A binder for this site has to cover exposed hydrophobic side chains while accommodating the charged and polar groups around them, many of them acidic, on a surface made mostly of helices and loops. The target is a transcriptional repressor from Erysipelothrix sp.

Target sequence: MSYRTKQRDTLLDAIISYDEVPFTADQLLLDLMNSKEKVSKATLYRNLDKFEQEGLLRKYFIQPQEGAMYQYIGNHQNCEEHYHSVCYHCGRLFHVKCSIVDDLQSHFMDDHNFKIDLHRTLLYGICDGCQTVGA

The starting design is a 79-residue minibinder: GEVDPEEVEEFAEEIIRLKEEYGMNPEAIFRAAAEKYGAERLIELLRKLLRKRRSPEYIRRIARMILRAFIEYYFEQNQ

Its helices 3 and 4 and the loop between them face the target. Each step applies a few swaps to the running best, initially this design. All structures and binding effects here come from computation, and none has been measured in a laboratory.

The first step swaps R to Q at position 61, R to E at 64, F to Y at 75 and E to K at 76, all in helix 4. Predicted affinity decreases sharply. Binder R61 and E76 had salt bridges with target E66 and K41, while R64 and F75 touched target methionines. The variant has no reliable pose, but disrupted charge pairing is a plausible cause.

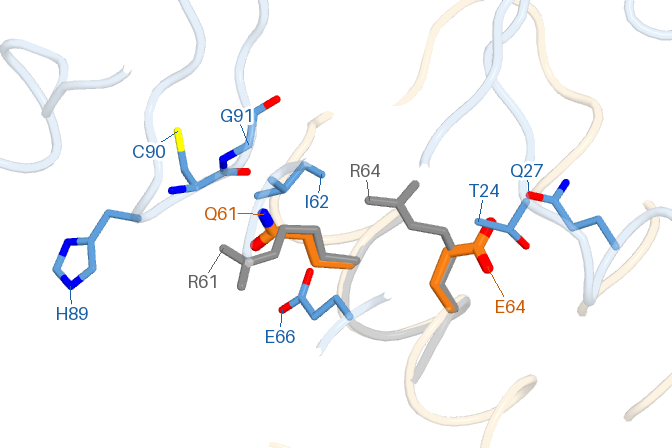
R to Q at 61 and R to E at 64 are overlaid on the earlier pose near target T24, E66 and H89, with old side chains gray, new ones orange and target residues blue. Here and below, any dashes link polar atoms that lie close in one sampled model; the text follows the consensus of the predictions, so the two can differ.

Next come R to M at position 47, K to Y at 52, L to Y at 67 and R to Y at 68. Together they are expected to hurt badly. Binder R47 and K52 only grazed the target, but L67 lay against target D26, Q27 and L30, and R68 paired with that same D26. The new contacts are uncertain; the tyrosines may crowd this patch while removing a useful charge.

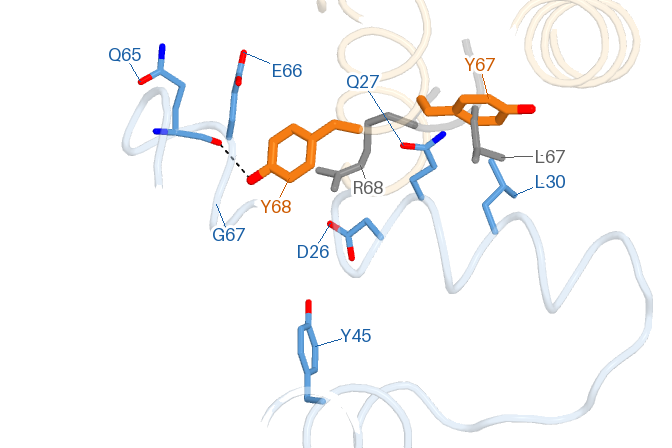
L to Y at 67 and R to Y at 68 appear beside target D26, Q27 and L30.

With R to W at position 51, R to S at 53, E to D at 57 and F to M at 70, the design is predicted to bind far more weakly. Binder R51, in helix 3, hydrogen-bonded to target S17, rested on Y18 and paired with D31, while binder R53 paired with target D19. Neither replacement can keep its salt bridge, which may be why no dependable pose emerges.

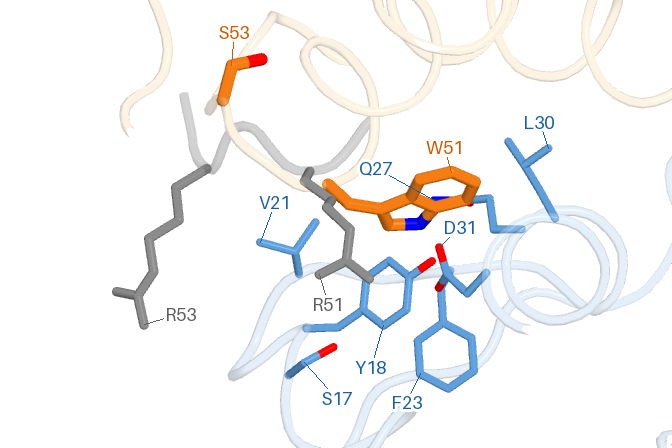
R to W at 51 and R to S at 53 are overlaid on the earlier pose near target S17, Y18 and D31.

Swapping A to F at position 39 in helix 3 and R to H at 54 in the loop is expected to help, and this becomes the running best. Neither position has a steady target contact before or after, and binder F75 loses touch with target M33, so the contacts do not explain the gain.

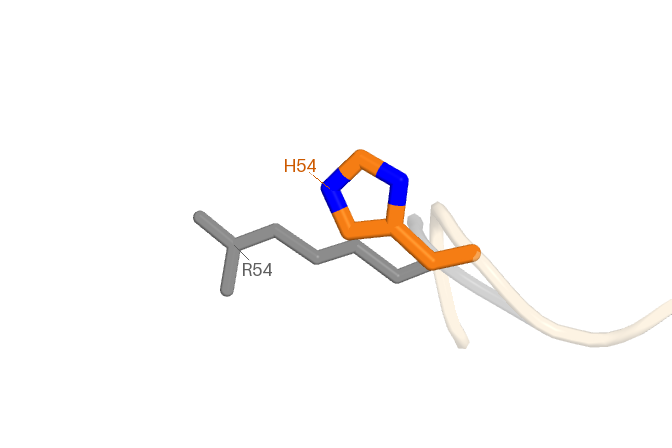
R to H at 54 is shown with no target residue close enough to draw.

The next step swaps R to Y at position 47 and E to N at 57, and predicted affinity decreases. Binder Y47 still meets target L30 but cannot make the salt bridge that R47 now has with target D31. Binder N57 reaches only target C90, where E57 also reached G91 and R92. Either loss could contribute.

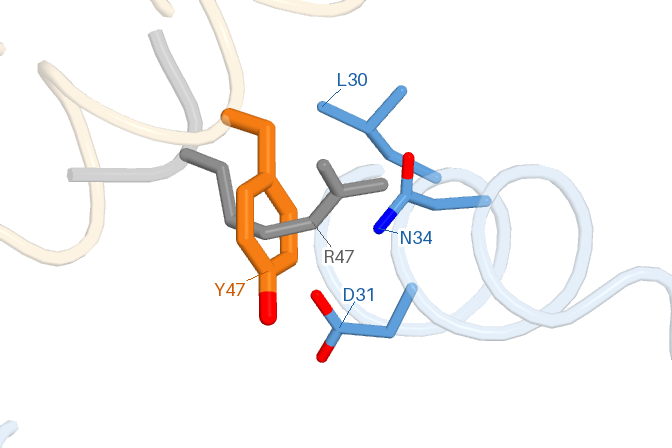
R to Y at 47 sits by target L30, D31 and N34.

Combining L to S at position 50, R to Y at 53, R to W at 60 and I to N at 71 is expected to hurt greatly. Binder L50 covered target Q27, I71 covered target D26 and L29, and R53 paired with target D19 and E20. No trustworthy pose results, but serine and asparagine probably make poor substitutes for nonpolar packing.

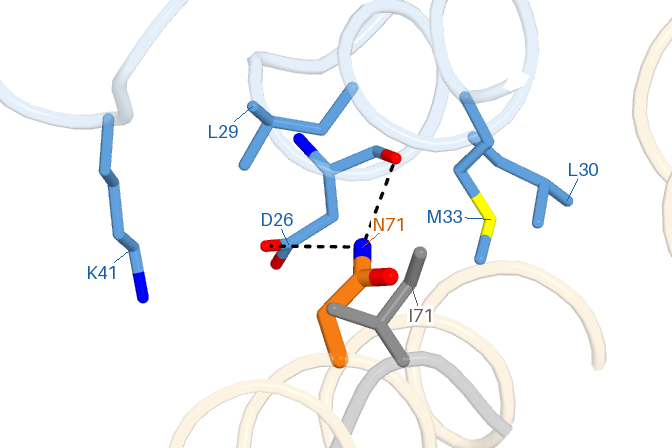
I to N at 71 is drawn with target D26, L29 and L30.

After L to M at position 50 and R to Y at 68, predicted affinity falls steeply. The variant cannot be placed with confidence. Tyrosine cannot replace the salt bridge from binder R68 to target D26, and flexible methionine may fit target Q27 less well than leucine does.

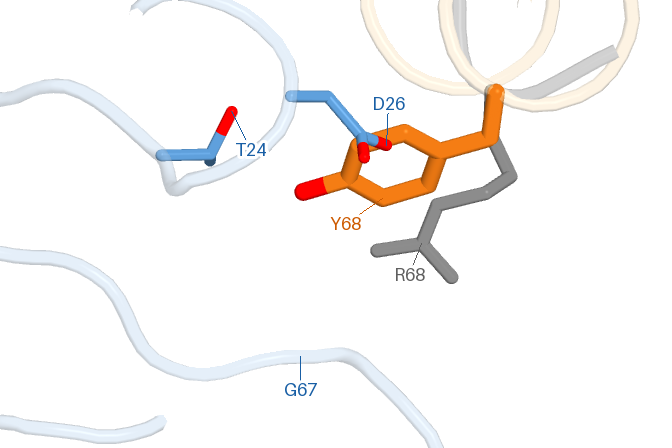
R to Y at 68 is overlaid on the earlier pose near target T24, D26 and G67.

A variant with R to Y at position 47, L to E at 50 and F to M at 75 is predicted to bind much more weakly. Its pose is unresolved. Helix 3 loses a positive charge and gains a negative one near target D31, which could be repulsive, and the binder gives up a ring that lay on target L29 and K41.

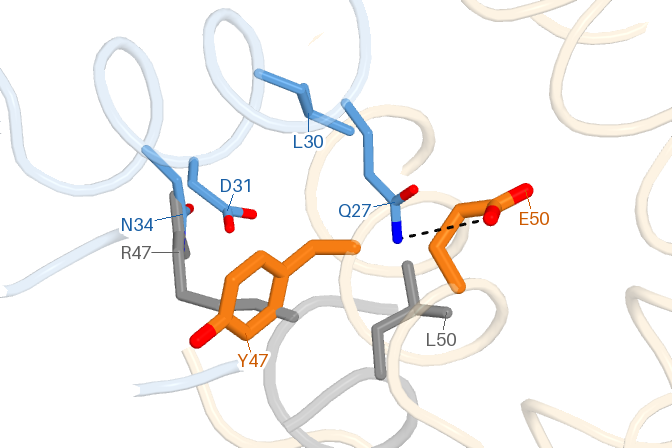
R to Y at 47 and L to E at 50 appear with target Q27, L30 and D31.

The following step swaps E to D at position 57, R to F at 64, L to S at 67 and F to R at 75. It is expected to hurt severely. These helix 4 residues touched the target all the way from its C90 to its K41. Serine is probably too small to fill the place of binder L67, though without a credible pose no single swap can be blamed.

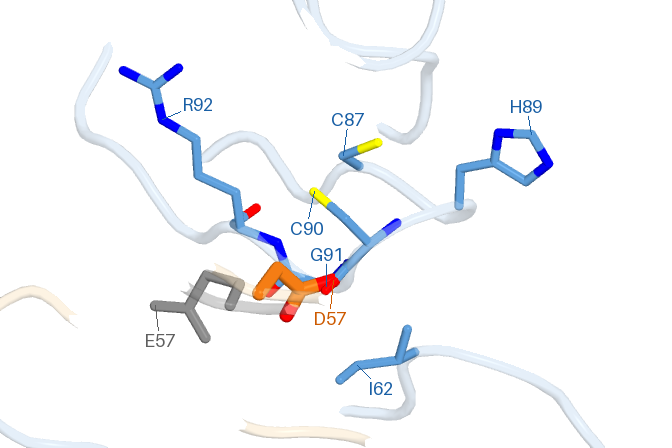
E to D at 57 is overlaid on the earlier pose near target C90, G91 and R92.

Swapping R to K at position 47, R to Q at 64 and I to L at 71 leaves predicted affinity about level, so the running best stays. Binder K47 keeps target L30 but lacks the salt bridge to D31, and binder Q64 only brushes target T24 and M69. Binder L71 covers target D26 and L29 as isoleucine did. Apparently neither arginine is indispensable.

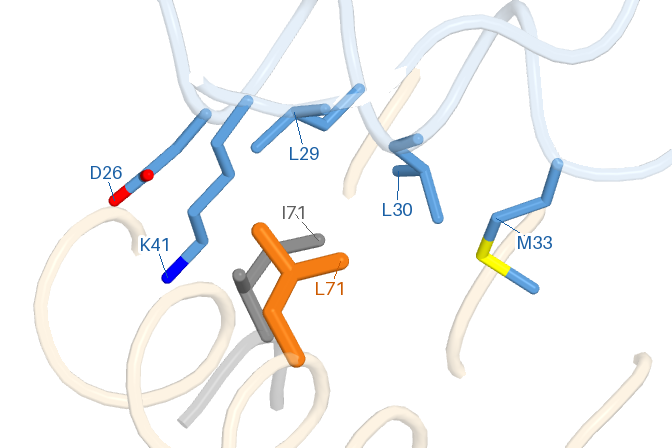
I to L at 71 lies beside target D26, L29 and L30.

Next are S to I at position 55, R to V at 61, I to L at 71 and F to E at 75. Predicted binding is essentially unchanged, and the swaps are not kept. Binder V61 loses arginine's bonds to target E66 and H89, and E75 has no steady contact. The pose shifts, however, and binder E57 gains a hydrogen bond to target Q63, which may compensate.

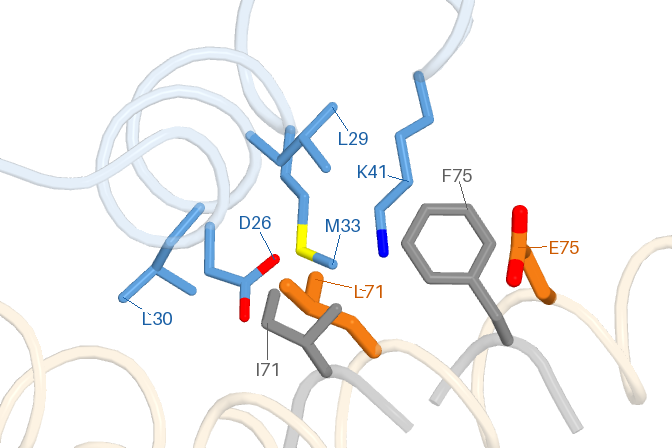
I to L at 71 and F to E at 75 are shown with target D26, L29 and K41.

With L to I at position 50 and R to Q at 60, predicted affinity decreases greatly. Binder I50 still meets target Q27, and R60 had only skimmed target V21. Elsewhere, binder R53 loses target E20 and binder R64 loses target M69. Isoleucine branches nearer the backbone and might disturb the helix, but these modest changes do not fully explain the drop.

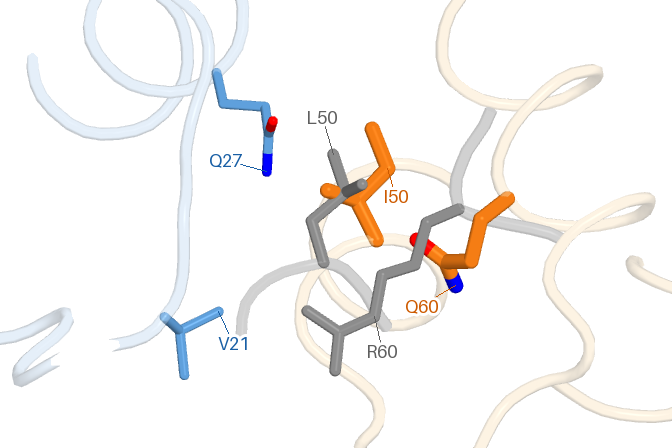
L to I at 50 and R to Q at 60 appear near target Q27 and V21.

Swapping R to Q at position 61 and R to I at 64 is expected to hurt a great deal. Binder R61 bonded to target E66 and the H89 backbone, while R64 rested on target T24 and M69. No reliable pose forms, perhaps because this pair offers nothing in exchange for those contacts.

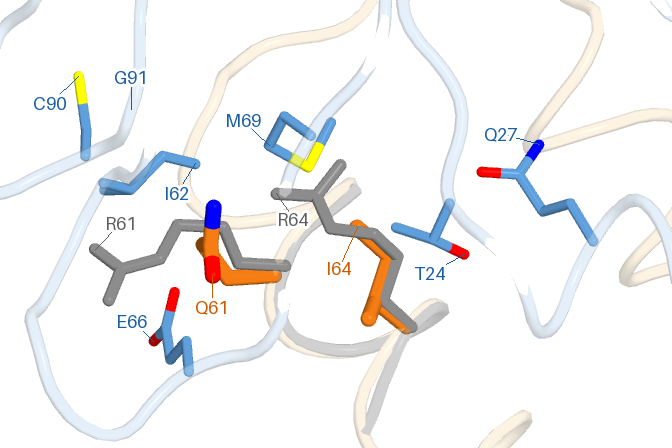
R to Q at 61 and R to I at 64 are overlaid on the earlier pose near target T24, E66 and M69.

Another step swaps A to F at position 33, R to V at 61 and R to Q at 64. The result is predicted to bind more tightly and becomes the running best. In a shifted pose, binder V61 trades the arginine's bonds for packing against target Q63, Q65 and E66, and binder Q64 hydrogen-bonds to target T24 and Q27. An amide can both donate and accept hydrogen bonds, which suits these partners. V61 and Q64 each appeared earlier without a gain, so they may work together, though binder F33 in helix 2 could contribute despite having no steady target contact.

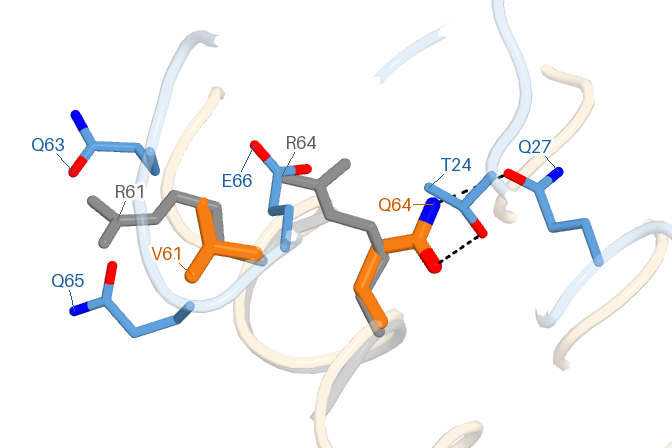
R to V at 61 and R to Q at 64 are shown near target T24, Q27, Q63 and E66, with the old binder overlaid on the new pose.

Predicted affinity decreases with F to Y at position 70 and F to Y at 75. Binder Y75 gains contact with target M33 and a hydrogen bond to the target V39 backbone, while Y70 keeps target L30 but loses M33. Stripping water from hydroxyls at this greasy patch may cost more than the new bond returns.

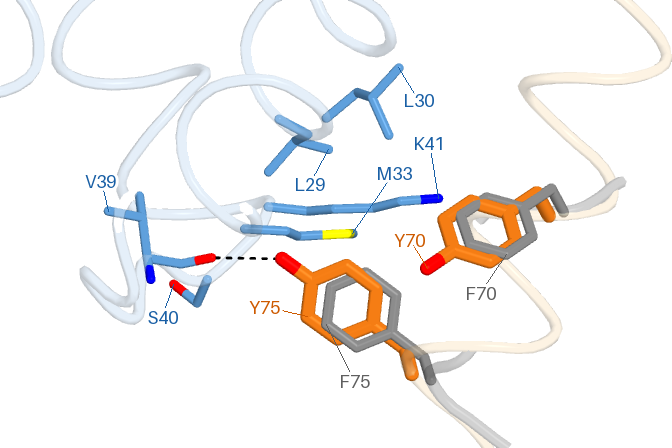
F to Y at 70 and at 75 is drawn with target L29, L30, M33, V39 and K41.

Swapping H to N at position 54 and E to R at 57 is expected to make little difference, and the running best stands. Binder N54 loses histidine's contact with target G129, and R57 still touches target Q63 but without the hydrogen bond. A new bond from binder R60 to the target C90 backbone may offset this.

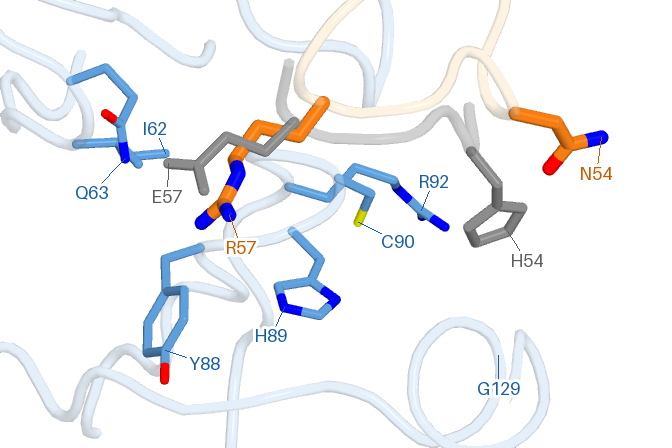
E to R at 57 and H to N at 54 appear with target Q63, H89 and G129.

A step with E to A at position 13, I to G at 43, Y to E at 58 and I to L at 62 is expected to help, and the swaps are kept. Of these, only binder I43, in helix 3, had a steady contact, with target L30. Glycine nearly gives that up, while binder I71 now reaches the same leucine. Removing bulk may let helix 4 settle closer, but the other swaps could matter too.

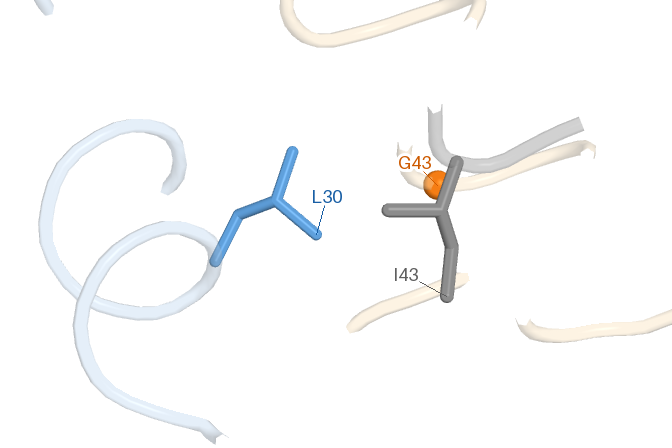
I to G at 43 is shown beside target L30.

This design is the best overall and is predicted to bind far more tightly than the start. It carries A13, F33, F39, G43, H54, E58, V61, L62 and Q64.

Final sequence: GEVDPEEVEEFAAEIIRLKEEYGMNPEAIFRAFAEKYGFERLGELLRKLLRKRHSPEEIRVLAQMILRAFIEYYFEQNQ

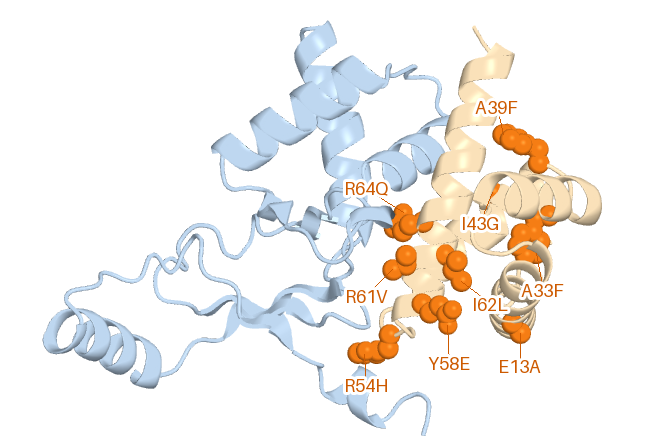
The whole final complex shows the target in pale blue and the binder in pale orange, with side chains that differ from the start as orange spheres.

The predictions favor a nonpolar helix 4 face, made of binder L67, F70, I71 and F75, over the target patch of L29, L30 and M33, with leucine also tolerated at 71. Beside it, they favor binder R68 paired with target D26, binder R51 bonded to target S17 and D31, and binder L50 against target Q27. Every variant altering binder position 50, 51, 67 or 68 fares far worse, though always alongside other swaps.

Toward the target's loops, the predictions favor a compact valine at binder position 61 together with a glutamine at 64 that bonds to target T24 and Q27. In the final model, binder E57 bonds to target Q63, while binder R53 and R60 pair with target E20 and E66, respectively. The patterns to avoid, all inferred from combined swaps, are tyrosine at binder position 47 or 68, added hydroxyls on the rings at 70 and 75, small polar residues at 50, 67 or 71, and acidic or hydrophobic residues at 64.